Target, the DUF6699 domain-containing protein from Armillaria: MRGSWHLLYDVITRRFASQPRCDFNELAVQPPVKYLKINLGYALPPIIVYSRSDVAAGVTLQDIFQELFNVFKTKVPPNVFSAMSKPVQTIATEQFKKRTNGKGNVYHDGTLWSDFLGPNRYFAGLSRRAKDDAWDAWFVPGPQ

Starting minibinder: DEEESEELREELLDFIPEILRSLFRGRQISVALYTKTSDEDEAYAIADELRLIDPSVVGAVVRKKDGKFRVYVFRRRASQ

Predicted structure:
Amino acid sequence: MRGSWHLLYDVITRRFASQPRCDFNELAVQPPVKYLKINLGYALPPIIVYSRSDVAAGVTLQDIFQELFNVFKTKVPPNVFSAMSKPVQTIATEQFKKRTNGKGNVYHDGTLWSDFLGPNRYFAGLSRRAKDDAWDAWFVPGPQ
Amino acid sequence: DEEESEELREELLDFIPEILRSLFRGRQISVALYTKTSDEDEAYAIADELRLIDPSVVGAVVRKKDGKFRVYVFRRRASQ
Repeated sequence: MRGSWHLLYDVITRRFASQPRCDFNELAVQPPVKYLKINLGYALPPIIVYSRSDVAAGVTLQDIFQELFNVFKTKVPPNVFSAMSKPVQTIATEQFKKRTNGKGNVYHDGTLWSDFLGPNRYFAGLSRRAKDDAWDAWFVPGPQ
Repeated sequence: DEEESEELREELLDFIPEILRSLFRGRQISVALYTKTSDEDEAYAIADELRLIDPSVVGAVVRKKDGKFRVYVFRRRASQ
């Protein structure tokens, strides 16, 4: 079973680090599946990506990229943020300040889930967990 | 963190997303054993948390060997 992708995908801007060389309608894994459970490597609950195309045999790359964008652009509720550990709060606050150019208040305006990626905002693919029927997402800082 | 042997590095290649394998072979991504534990849930919790609290971490993998769960951490090396 393979879960490899060939693209670095910026979940904030929906751009790729290099020009993509694949069909976004390509199946995400073999054999095809109707859904993928993906661990994001954080306190965020695993996400479930469903196949959205009537003509595809299963979950495609487009399905994954769209769901990652949707999840990471979502604001974190203040009570959820406050319950996180101090190191995690510090990482997200630093990224919040960079994203907002130092403007705003993290407790009033709220972070996005993408702020918890720190410098590692490019999606680099999936790897299969040995234990669960789930996949781990990998994020990297990008070409720079 | 200690660098792992060439033999272990080759074994771990299959656990890395394909796009990152050339960087790993070229040593732009390193791997080291972070910890061992007999508690499987602890190992996965550590793996899940590392890339949030250490910005150099790009991924982590848990392997069972000899009755223990080993957490291997993959880090992007600084340019130059």

All structures and binding effects described here were predicted by computation, not measured.

## Design 1

The starting binder, the first reference, received P17A + P55N. Its Pro17 had rested against the target's Gly125, Leu126 and Trp138, while Pro55 only grazed target Pro119 and Asn120. Computed binding went down sharply, and no reliable pose emerged. Losing proline's ring may have loosened the binder's loop at 17, but the edits were not separated.

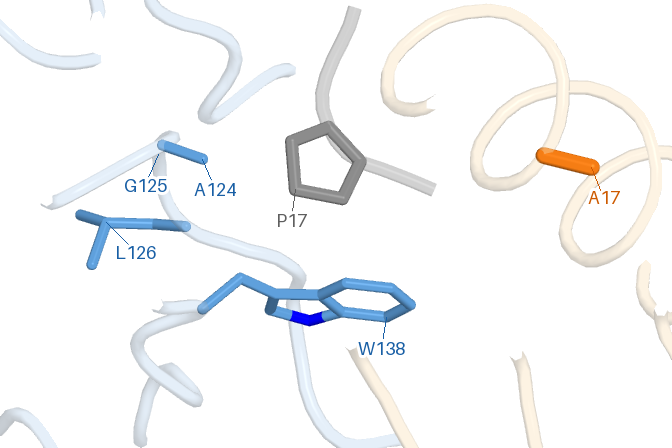
P17A laid onto the reference pose near target Gly125, Leu126 and Trp138, with the old side chain gray, the new one orange and target residues blue. The close-ups each come from a single predicted structure, whose polar contacts are dashed; a bond that most other predictions lack is treated as absent in the text.

## Design 2

V58I + F74Q changed two binder strands, where Val58 had touched target Val140 and Phe74 had lain against target Trp138. Computed binding went down, and the binder could not be placed with confidence. Polar glutamine was plausibly a poor substitute for an aromatic ring beside tryptophan, though the bulkier isoleucine may have contributed.

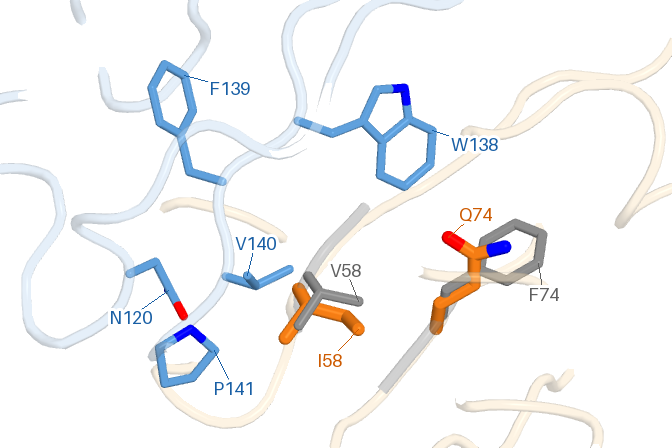
V58I + F74Q near target Trp138, Phe139 and Val140.

## Design 3

P17I + E40K replaced the binder's proline beside target Gly125, Leu126 and Trp138, and reversed the charge of Glu40, which had touched target Lys131. The result was a large drop in computed binding, with no dependable pose. Isoleucine lacks proline's backbone constraint, and the new lysine might have repelled Lys131; either could explain the loss.

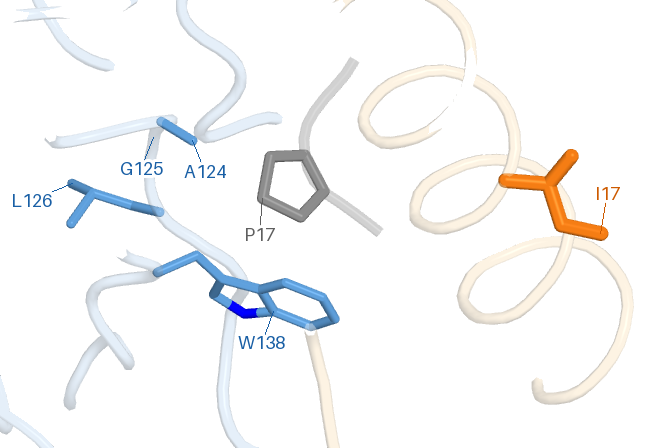
P17I laid onto the reference pose near target Gly125, Leu126 and Trp138.

## Design 4

E18Y altered a binder loop residue that had formed a salt bridge with target Arg2 and touched target His6. Computed binding was essentially unchanged, and the reference was kept. Tyr18 found no steady partner, suggesting that the salt bridge had added little, as is common for exposed charge pairs.

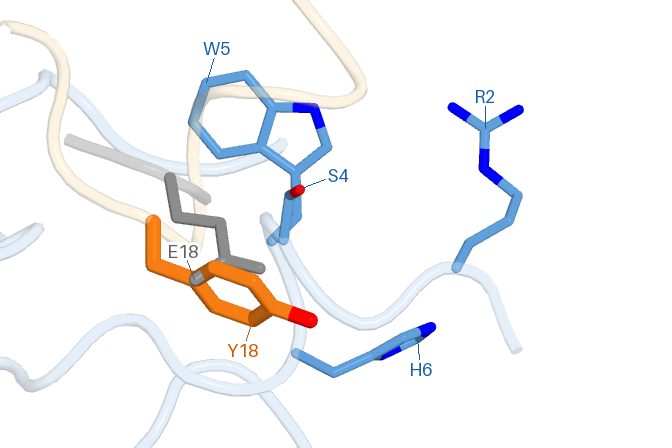
E18Y near target Arg2 and His6.

## Design 5

P17V + R51Q + I53L combined three binder edits. Pro17 had sat against target Gly125, Leu126 and Trp138, Arg51 had hydrogen-bonded to the backbone of target Ala137, and Ile53 had contacted target Ile91. Computed binding went down steeply, leaving the pose uncertain. Proline's replacement was again a suspect, although the shorter Gln51 might also have failed to reach Ala137.

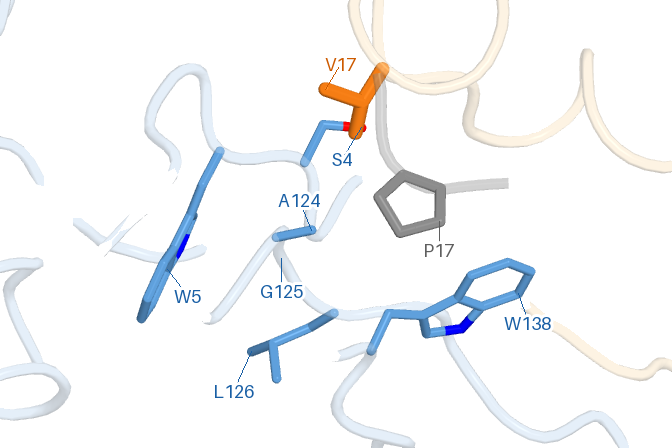
P17V laid onto the reference pose near target Gly125, Leu126 and Trp138.

## Design 6

L52V + I53L reshaped the binder's second helix, where Leu52 had contacted target Tyr42 and Ile53 target Ile91. Computed binding went up, making this the new reference. Val52 kept Tyr42 and added target Val88, while Leu53 met target Pro87 and Val88. The pair stayed nonpolar and probably fitted the hydrophobic face of the target's helix better. This also made I53L a less likely cause of the loss in design 5.

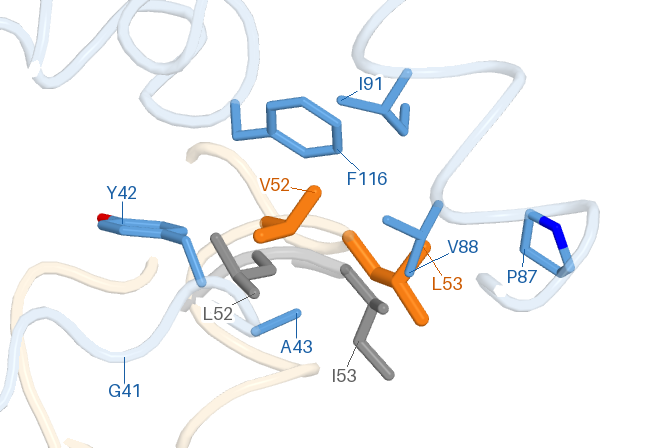
L52V + I53L near target Tyr42, Pro87, Val88 and Ile91.

## Design 7

L20F + L23S changed two leucines in the binder's loop. Leu20 had nestled against target Ala124, Trp138 and Val140, and Leu23 against target Trp5. Computed binding went down by a wide margin. Phe20 retained all three partners, but Ser23 had no steady one. Elsewhere, binder Ile19 lost target Ala124, Pro55 lost Pro119, and Arg51 traded its hydrogen bond to Ala137 for one to Asn120; binder Phe15 gained a backbone hydrogen bond to Ser127. The larger ring may have displaced its neighbors, although Ser23 could share the blame.

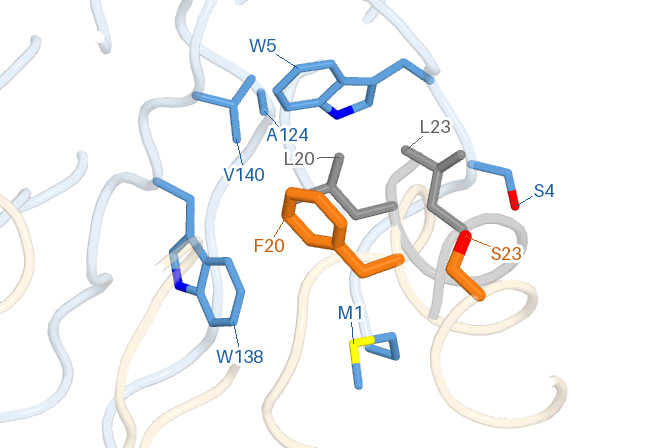
L20F + L23S near target Trp5, Ala124, Trp138 and Val140.

## Design 8

R76L + S79R altered the binder's last strand and tail. Arg76 had lain against target Trp5 and Pro141, whereas Ser79 had no lasting contact. With these edits computed binding went up, and both were carried forward. Leu76 kept only Pro141, Arg79 remained unengaged, and binder Phe15 gained a backbone hydrogen bond to target Ser127. Leucine may have suited the nonpolar proline ring better than a charged side chain, but neither edit was tested alone.

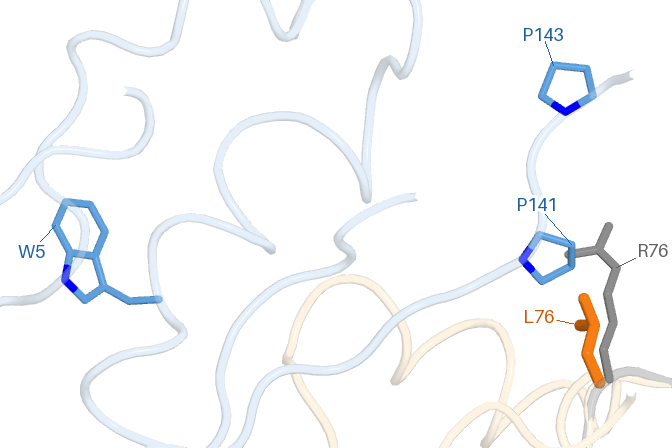
R76L near target Trp5 and Pro141.

## Design 9

L20S put a small polar residue in place of the binder leucine lying against target Ala124, Trp138 and Val140. On its own, this edit sent computed binding far down. Ser20 merely brushed Ala124, the pose moved, and binder Glu49 lost a hydrogen bond to target Ser85. Serine was probably too small and too polar to cover this hydrophobic patch.

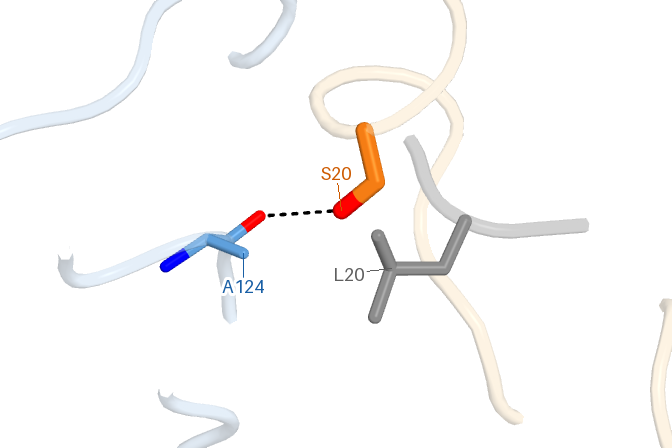
L20S near target Ala124, with the old binder laid onto the new pose.

## Design 10

L20F was next made alone, at the same binder site facing target Ala124, Trp138 and Val140. Computed binding went down heavily, and no trustworthy pose was found. Phenylalanine was thus enough for a large loss without L23S. Since serine had also fared badly, the site appeared to need leucine's size and shape as well as its hydrophobicity.

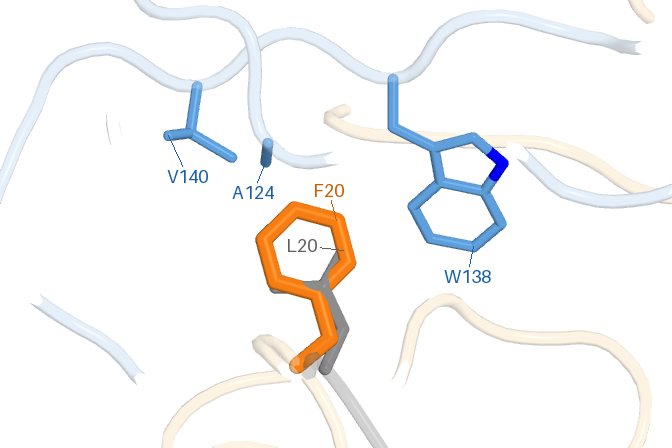
L20F near target Ala124, Trp138 and Val140.

## Design 11

L20D + V58L changed two binder residues that shared target Val140, with Leu20 also touching Ala124 and Trp138. Computed binding went down. Asp20 made no steady contact, as might be expected of a charge facing a nonpolar patch, while Leu58 reached both Trp138 and Val140. Binder Phe24 gained target Pro141, and binder Asp41 and Asp48 formed salt bridges with target Lys131 and Arg129. These gains evidently did not offset the loss of Leu20's packing and of the binder's contacts with target Gly41, Ala124 and Ser127.

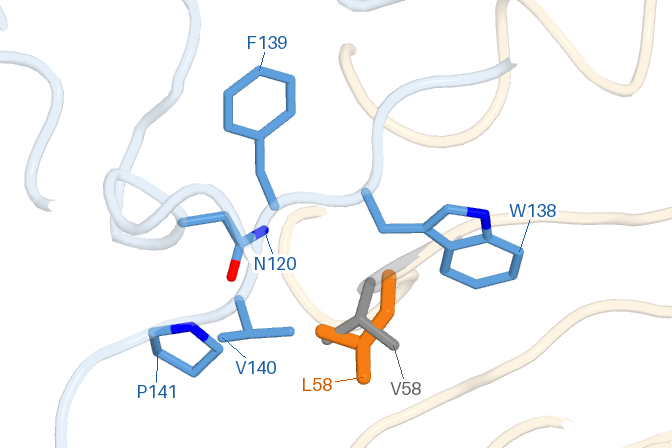
V58L near target Trp138 and Val140.

## Design 12

D48N + F74Q removed the charge from binder Asp48, which had rested on target Gly41 and Tyr42, and the ring from binder Phe74, beside target Trp138. A large fall in computed binding followed, with no reliable placement. F74Q had now appeared in two losing designs, consistent with a need for nonpolar cover on Trp138, though it was never isolated.

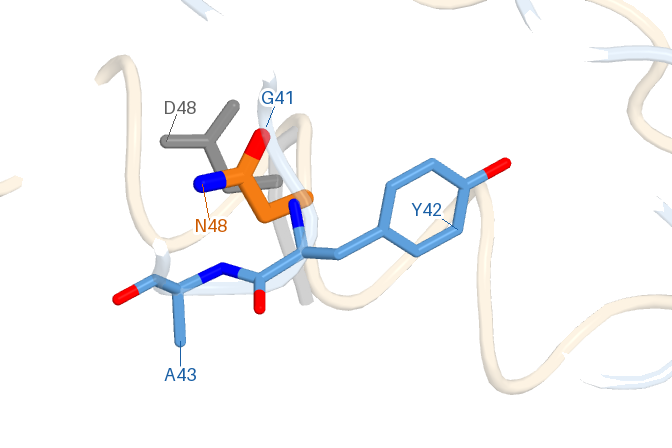
D48N near target Gly41, Tyr42 and Ala43.

## Design 13

In F15P + E18Q + G59K, the binder's Phe15 had made a backbone hydrogen bond to target Ser127, while Glu18 and Gly59 had only skimmed target His6 and Trp138, respectively. Computed binding went down. Pro15 and Gln18 had no steady contacts, Lys59 lay against target Asp136 and Trp138, and the pose shifted. Binder Phe24 gained target Leu8 and Val140, but Pro17, Ile19 and Tyr44 each lost a partner, and binder Arg63 approached the like-charged target Arg129. Proline may have distorted the first helix, or lysine may have crowded the interface.

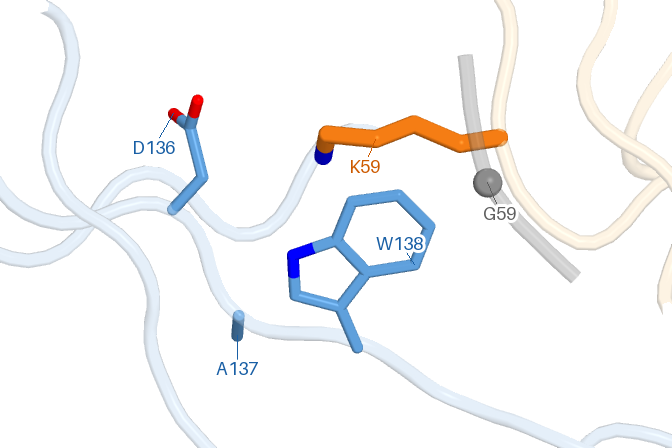
G59K near target Asp136 and Trp138.

## Design 14

Q28R changed a binder loop residue with no steady target contact. Computed binding went up, and the edit joined the reference. Arg28 made only glancing contact with Gln144, the last residue of the target chain. Attraction to the terminal carboxylate was possible, but the contacts did not explain the gain.

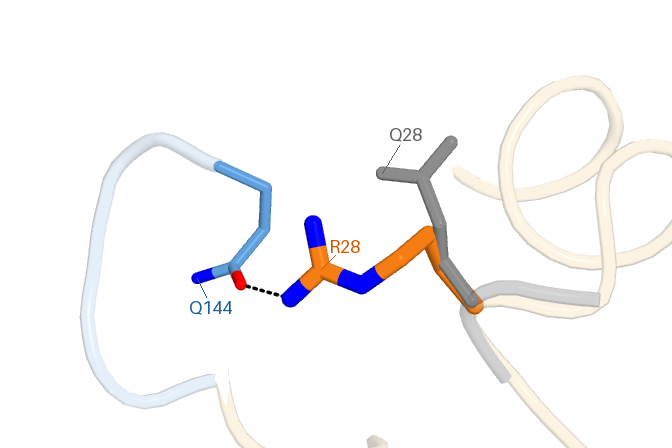
Q28R near target Gln144.

## Design 15

F15L + L23M + P55T followed. Binder Phe15 had made a backbone hydrogen bond to target Ser127, Leu23 had touched target Gln144, and Pro55 had contacted target Pro119 with a backbone hydrogen bond to Asn120. Together the edits sent computed binding up, and all were retained. Leu15 packed against Ser127, Met23 had no steady partner, and Thr55 preserved both interactions. Binder Pro17 gained target Ala124 and Phe24 gained Leu8 and Val140, while Ile19 lost Ala124 and Leu20 lost Trp138. The loop may have settled more favorably, but no single edit could be credited.

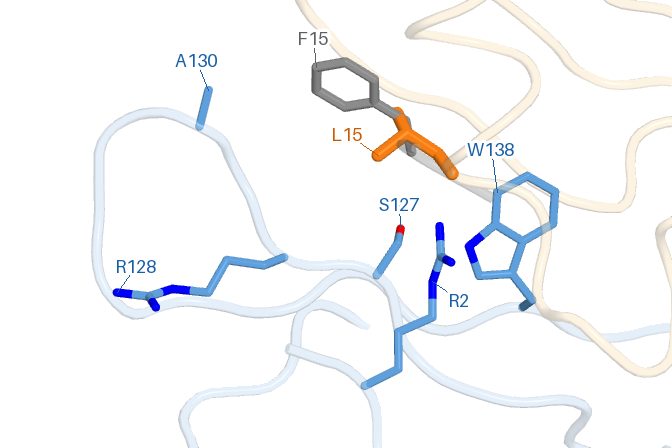
F15L near target Ser127 and Trp138.

## Design 16

P17M + L53F replaced binder Pro17, then against target Ala124, Gly125 and Trp138, and binder Leu53, against target Pro87. Computed binding went down sharply, and the pose was unresolved. Flexible methionine may have failed to hold the loop's shape, as inferred for the other proline replacements, and Phe53 may have been too bulky.

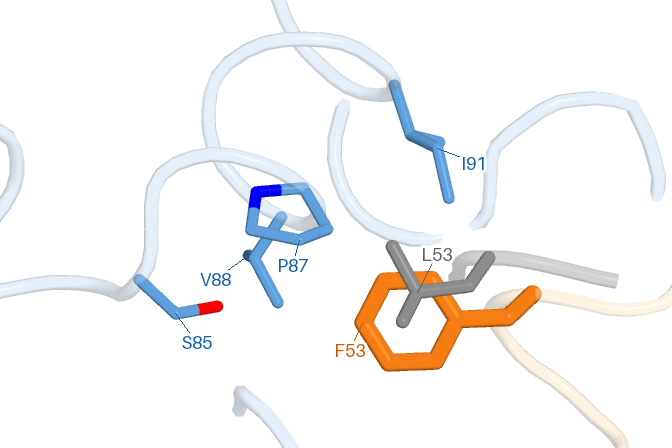
L53F near target Pro87, Val88 and Ile91.

## What the predictions favored

Design 15 was the best overall, with a confidently modelled interface and computed binding far above the start. It carried F15L + L23M + Q28R + L52V + I53L + P55T + R76L + S79R.

Its sequence: DEEESEELREELLDLIPEILRSMFRGRRISVALYTKTSDEDEAYAIADELRVLDTSVVGAVVRKKDGKFRVYVFRLRARQ

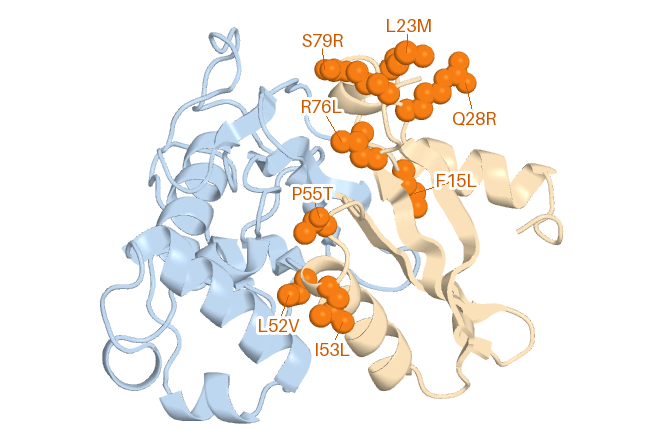
The final complex, with the target pale blue, the binder pale orange and side chains that differ from the start as orange spheres.

The predictions favored nonpolar cover for the target surface formed by Leu8, Ala124, Trp138 and Val140, supplied by binder Ile16, Pro17, Ile19, Leu20, Phe24, Val58 and Phe74. The evidence was clearest for leucine at 20, where both a smaller polar and a larger aromatic residue lowered computed binding on their own. Every design replacing Pro17 or Phe74 also lost ground, though always alongside other edits.

At a second patch, target Tyr42, Pro87, Val88 and Ile91, the predictions favored medium-sized aliphatic side chains, namely binder Val52 and Leu53. Hydrogen bonds from binder Asp48, Glu49, Arg51, Thr55 and Val58 to target Tyr42, Ser85, Ala137, Asn120 and Phe139, respectively, completed the core of the modelled interface, several through backbone atoms. Binder positions 15, 18, 23, 28, 55, 76 and 79 accepted at least one substitution. The changes to avoid, on these predictions, were removing the proline at 17, putting polar residues at 20 or 74, and adding aromatic bulk at 20 or possibly 53.